Engineer: The target is a DUF1579 domain-containing protein from Thiodictyon: MLMWLAMLPVIAVAQDTASAASAVLQRFAGSWETQTRIRKEGAPAQEVLTRGEGIGQPTLDGRYVEFRTHSIPAGRSDLQVMTYDVEAGVYRQWLFDSEGYRHEAQGHWDPRGAILRWQGKTADSAFVIEDRWVSPDRLEWTLQRTDVAGRTRQRIDGTLIRRKE

The starting design is a 91-residue minibinder: MSVDDLIARIRKFIDGQRERRVPDFDEAERIYRALSDSPDGRALKDEFRDYLRAVEVAALYSDDDDDFDAVLNRHLDRFADAFERYARRQR

Structure prediction before any mutation:
Amino acid sequence: MLMWLAMLPVIAVAQDTASAASAVLQRFAGSWETQTRIRKEGAPAQEVLTRGEGIGQPTLDGRYVEFRTHSIPAGRSDLQVMTYDVEAGVYRQWLFDSEGYRHEAQGHWDPRGAILRWQGKTADSAFVIEDRWVSPDRLEWTLQRTDVAGRTRQRIDGTLIRRKE
Amino acid sequence: MSVDDLIARIRKFIDGQRERRVPDFDEAERIYRALSDSPDGRALKDEFRDYLRAVEVAALYSDDDDDFDAVLNRHLDRFADAFERYARRQR
């Protein structure tokens, strides 16, 4: 009797978590205007402002969301693929861009601030991304990259504003 | 925008980039749109886009001691050369 009752709450929580996570990722669906500020210490172009467009699409029966952007007029593009890993209890993303850059990150949702926070590594750096949902139609995000000594080497700030039809 | 205004804006933009100023994104977009509206402007538009992309890529992926200056200067020179050809064709 005790063993049977203890198993029911665990199963119910896992199913609710997967449904809640899907709703978080579905926020990315639609068409977006983007603005991005790129800051690097010591680089010749220490601050670059770009604009662009983004499109988020649920794919593979809603298990993933693909988010594609391109800058205007420069034309750099990227693809971000996002999902929720039910077994591990974390969000996952992969990013690929037109210059050959790629990364993976793991994510956690903070419902109090409506923040999806990502963490990842490359060969010589670590990065944190915060996606703050100011409203259903506005995302403000940041990326901070640090080297192995813990010094900040790059900061990126961006805004997504949902396009009206 | 008049062709004369566009030529003046592009010349000022190029001069600013040779001084290593950060591109004015709003001005760059205005120039790009004006070139998109001109059949004579396509080659210049393509070189402008390539320069702006090189600047974005350098900001994203160069480190402190990369030789991206040479890459950026090469793209800027190509853009400036295309600009002079465009300007002559408008006179």

Where does it sit?

Analyst: Across the target's strands and adjoining loops. The binder's helix 2 meets target Leu49, Arg51 and Pro73, while helix 3 runs past target Ile38, Val48, Arg76 and Glu99. All structures and binding outcomes here are computed, with no experiment behind them.

Engineer: Each step mutates the baseline, the best binder so far. What do V22N and F25I do?

Analyst: Predicted affinity is higher, making this the baseline. Asn22, in a binder loop, keeps valine's contact with target Glu47, and its amide adds a hydrogen bond to that backbone. The smaller Ile25 on helix 2 still touches target Leu49 and Arg51. The new bond may help, but neither mutation is isolated.

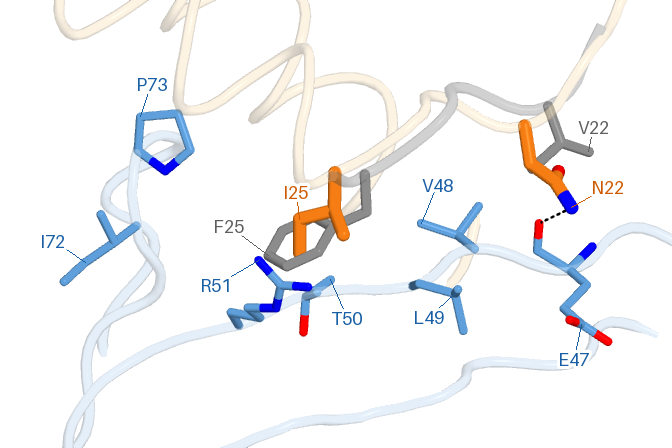
V22N and F25I near target Glu47, Leu49 and Arg51, with old side chains gray, new ones orange and target residues blue. Throughout, dashed lines are the polar contacts of just the one model drawn; some don't hold up in repeat predictions, and the text doesn't count them.

Engineer: And E56Q with A59L, on helix 3?

Analyst: They lower predicted affinity. Neutral Gln56 keeps the hydrogen bond to target Ser71 but loses the salt bridge to target Arg76. Leu59 spreads beyond target Ile38 and Val48 to Lys40, Gln46 and Glu47. Lost charge pairing or crowding could be responsible.

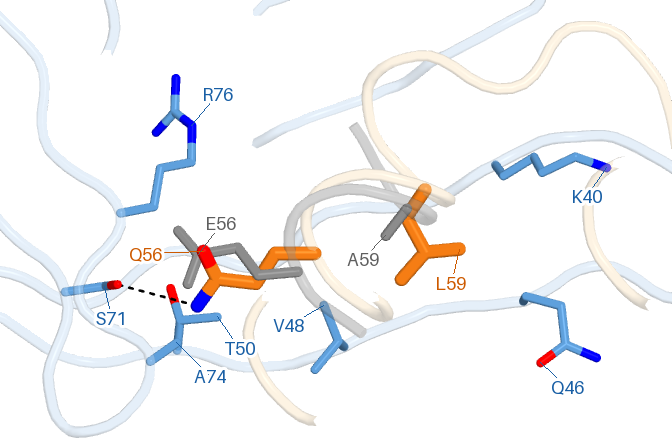
E56Q and A59L with target Val48, Ser71 and Arg76.

Engineer: What about Y32F and A58V?

Analyst: Predicted affinity is about the same, so the baseline stays. Phe32 on helix 2 rests on target Pro73 as tyrosine does, suggesting the hydroxyl is dispensable. Binder position 58 only grazes target Lys40 either way.

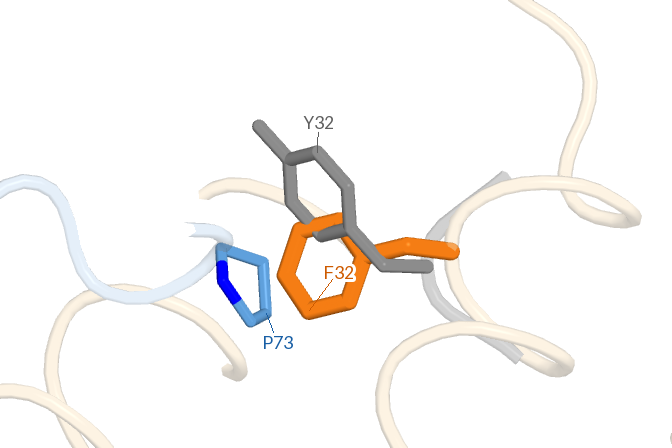
Y32F beside target Pro73.

Engineer: D26W with V57R?

Analyst: Little changes in predicted affinity, and neither is kept. Binder Trp26 trades aspartate's salt bridge with target Arg51 for packing, while binder Arg57 gains a bridge to target Glu99. The effects may cancel, or both may be small.

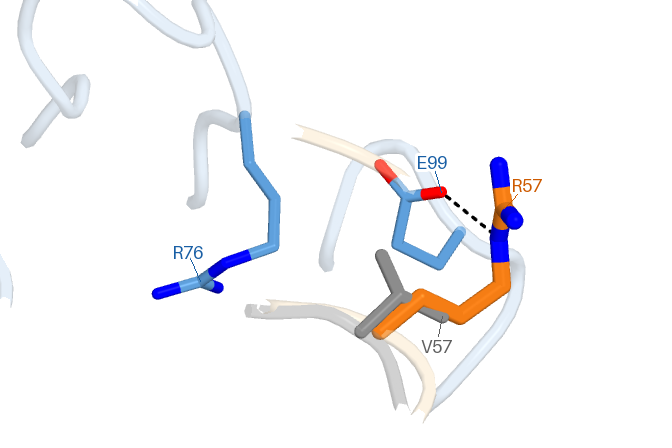
V57R with target Arg76 and Glu99.

Engineer: Suppose A59L comes with Y32L.

Analyst: Predicted affinity is lower. Binder Leu32 still touches target Pro73, and binder Leu59 again reaches target Gln46 and Glu47. Binder Asn22 loses its bond to the Glu47 backbone. A second drop involving Leu59 suggests it is too bulky, though the lost ring could contribute.

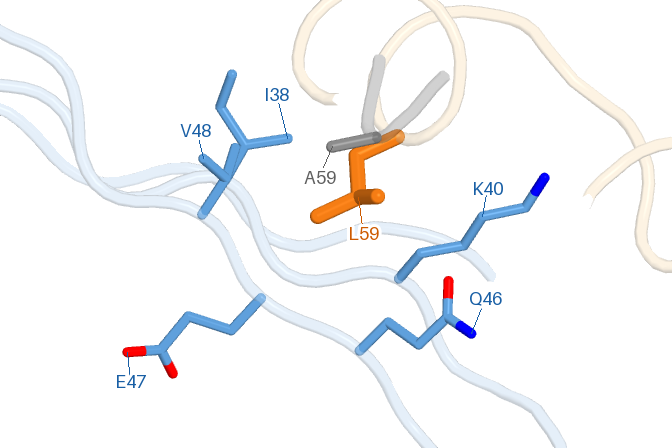
A59L among target Ile38, Gln46, Glu47 and Val48.

Engineer: How do E29L and D65F fare?

Analyst: Predicted affinity holds level, as does the baseline. Leu29 on helix 2 gives up the salt bridge to target Arg51 and only brushes target Ile72 and Pro73, so that bridge seems expendable. Phe65, in a binder loop, finds no lasting partner.

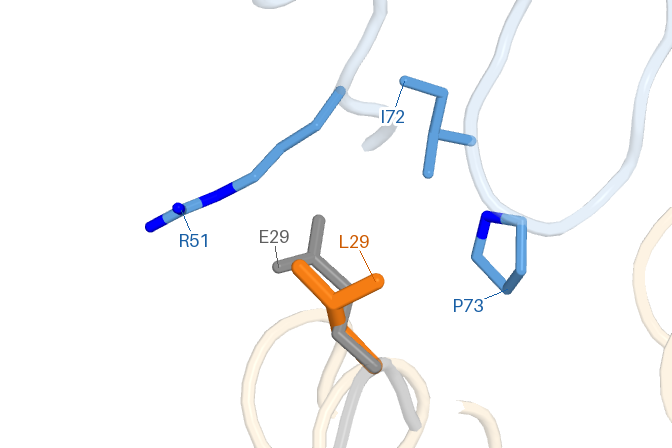
E29L near target Arg51, Ile72 and Pro73.

Engineer: And I25Y plus V57A?

Analyst: This pair has lower predicted affinity. Binder Tyr25 keeps target Leu49 but loses Arg51. Binder Ala57 still meets target Glu99, with less surface to offer. Either could loosen the fit.

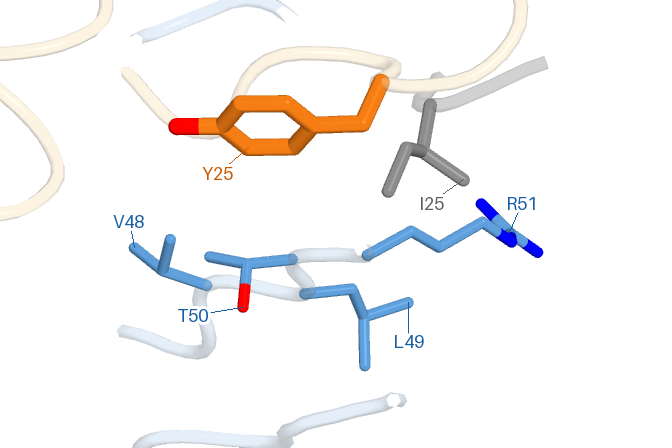
I25Y beside target Leu49 and Arg51.

Engineer: What happens with R49Y and E56Q?

Analyst: Predicted affinity comes out lower. Tyr49 on helix 3 lies against target Ala74, as arginine does. Binder Gln56 gains hydrogen bonds to the backbone of target Ala74 and Arg76, but again lacks the salt bridge. Neutral bonds appear to be a poor substitute, though binder Arg53 also loses its bond to target Ser98.

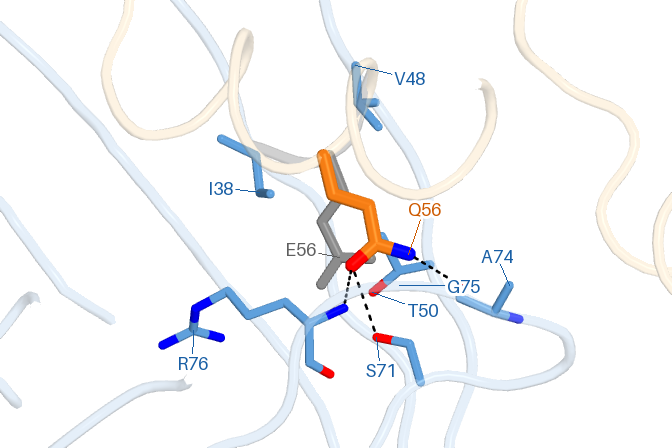
E56Q with target Ser71, Ala74 and Arg76.

Engineer: A58P and D63A?

Analyst: Predicted affinity is much lower. Both binder positions hardly touch the target, before or after, so their own contacts don't explain it. Proline lacks the backbone hydrogen a helix needs and may distort helix 3. Consistent with that, binder Leu52 leaves target Pro73 and binder Ala59 leaves target Val48.

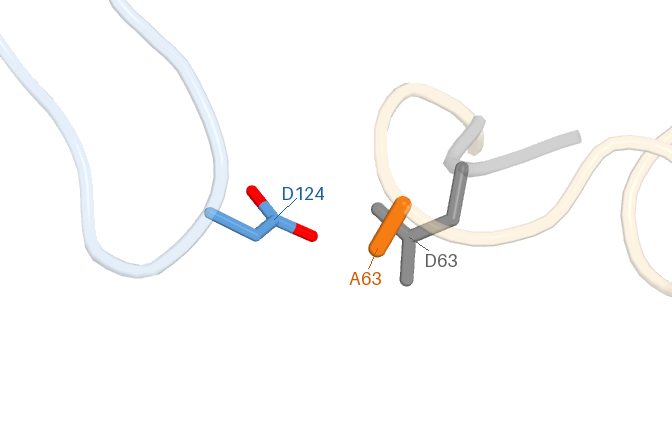
D63A near target Asp124, with the old binder laid onto the new pose.

Engineer: What of E29M with L52M?

Analyst: Higher predicted affinity makes this the new baseline. Binder Met29 exchanges the bridge to target Arg51 for packing on Ile72, which binder Tyr32 now also touches. Met52 on helix 3 keeps leucine's contacts with target Pro73 and Ala74. Flexible methionines may mould to this nonpolar patch, but the credit can't be divided.

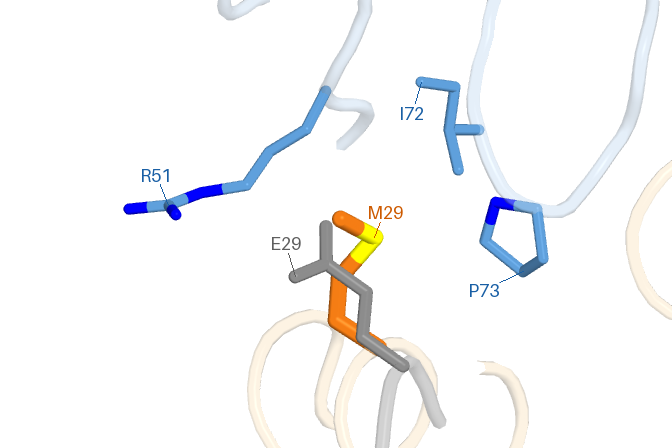
E29M with target Arg51, Ile72 and Pro73.

Engineer: Y32H and S38K?

Analyst: Predicted affinity barely moves, and neither carries forward. Binder His32 keeps a flat ring against target Ile72 and Pro73. Binder loop position 38 stays clear of the target as serine or lysine.

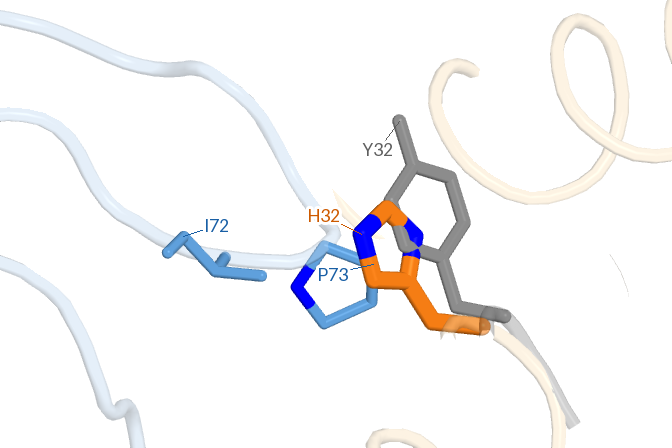
Y32H against target Ile72 and Pro73.

Engineer: How about G16S with N22P?

Analyst: The baseline stands, with predicted affinity similar. Position 16 on helix 1 is away from the interface. Binder Pro22 gives up asparagine's hydrogen bonds to the backbone of target Ala45 and Glu47, which cautions against crediting Asn22 for the earlier gain.

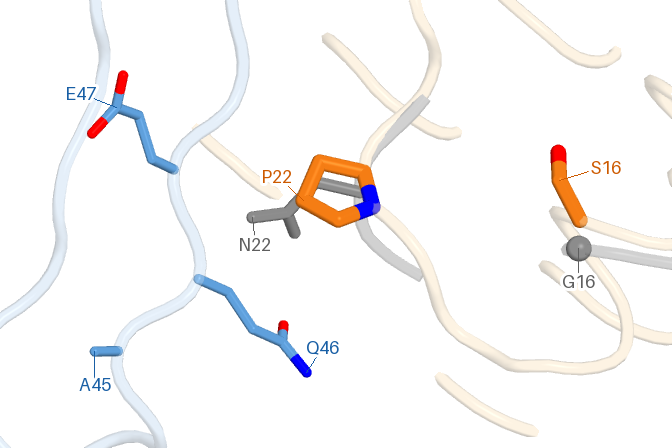
G16S and N22P, with target Ala45, Gln46 and Glu47.

Engineer: And Y32V with E56Y?

Analyst: They give far lower predicted affinity. Binder Val32 keeps target Pro73 but loses Ile72. Binder Tyr56 touches more of the target, including Ile38 and Ala74, yet forfeits both the Ser71 hydrogen bond and the Arg76 salt bridge. A bulky neutral ring probably suits this polar spot badly, though valine may share the blame.

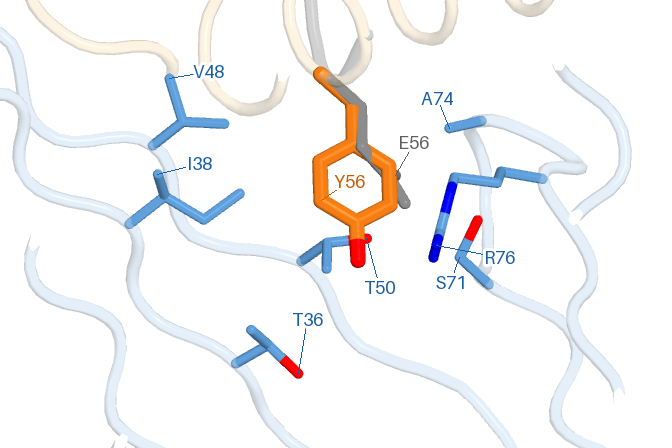
E56Y among target Ile38, Ser71, Ala74 and Arg76.

Engineer: What does Y32H do alongside R49S?

Analyst: Predicted affinity is essentially unchanged, so both are set aside. Binder His32 retains target Pro73, though not Ile72. Binder Ser49 replaces packing on target Ala74 with a hydrogen bond to the Pro73 backbone, so a long side chain seems optional there.

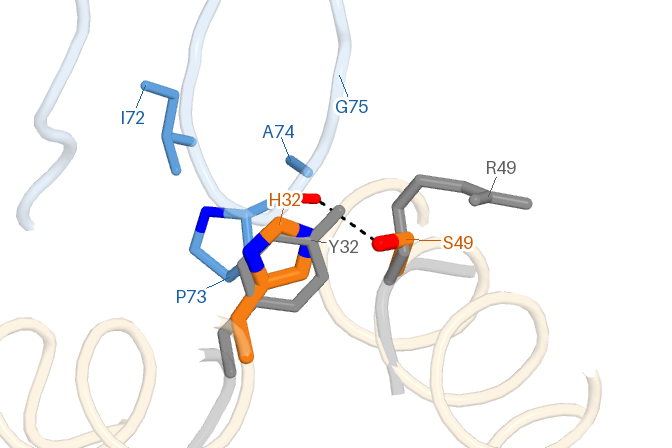
Y32H and R49S around target Ile72, Pro73 and Ala74.

Engineer: S62A and D63S, in the loop after helix 3?

Analyst: Neither is adopted, as predicted affinity stays level. Binder Ala62 loses serine's side-chain bond to target Lys40 but keeps the backbone one, which needs no hydroxyl. Binder position 63 remains peripheral.

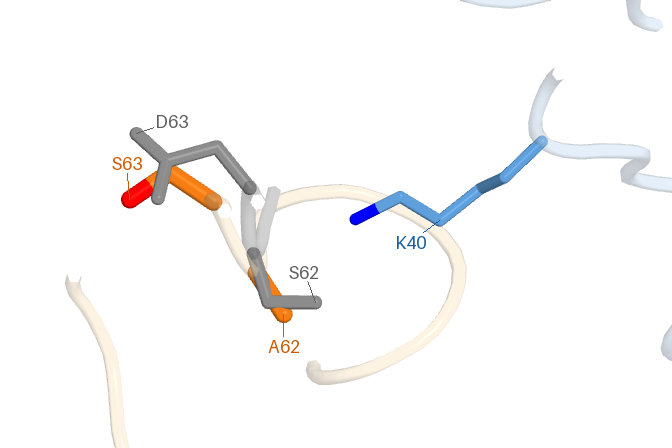
S62A and D63S beside target Lys40.

Engineer: And R53K with A59T?

Analyst: Comparable predicted affinity leaves the baseline in place. Binder Lys53 preserves the salt bridge to target Glu99 without arginine's bond to Ser98. Binder Thr59, smaller than leucine, fits against target Ile38, Gln46 and Val48, although its backbone bond to target Gln154 goes.

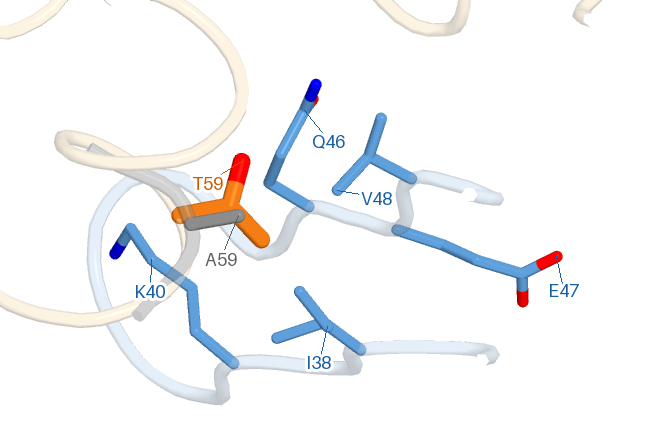
A59T with target Ile38, Gln46 and Val48.

Engineer: Which design is best overall?

Analyst: The one carrying V22N, F25I, E29M and L52M, with higher predicted affinity than the start and a confidently modelled interface: MSVDDLIARIRKFIDGQRERRNPDIDEAMRIYRALSDSPDGRALKDEFRDYMRAVEVAALYSDDDDDFDAVLNRHLDRFADAFERYARRQR

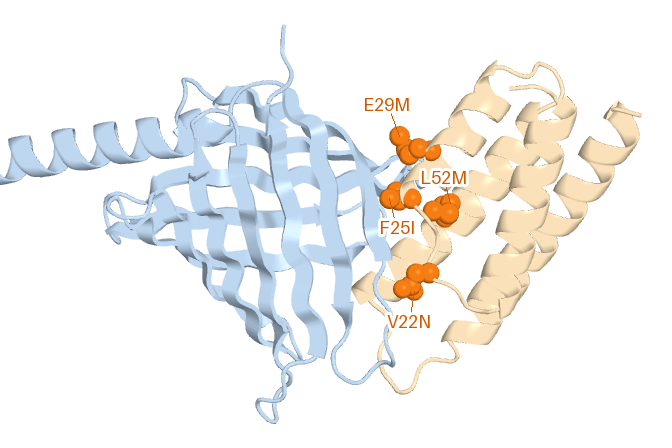
The final complex, with the target pale blue, the binder pale orange and side chains that differ from the start as orange spheres.

Engineer: So what does this target want from a binder?

Analyst: With mutations always paired, these are inferences. The predictions favor a helix 3 that carries most of the interface, with Glu56 pairing with target Arg76 and Ser71, a positive residue at 53 facing target Glu99, and a small one at 59 against target Ile38 and Val48. Binder Leu60, on target Ile38 and Arg76, and Tyr61, on target Asp97 and Tyr101, also contribute contacts but are never varied.

Around target Ile72, Pro73 and Ala74, they favor methionines at binder positions 29 and 52 and a ring at 32. Binder Ile25 suits the surface at target Leu49, while binder positions 22 and 62 look tolerant. Avoid removing the charge at binder position 56, putting leucine at 59, or placing proline inside helix 3. Touching more of the target does not by itself raise predicted affinity.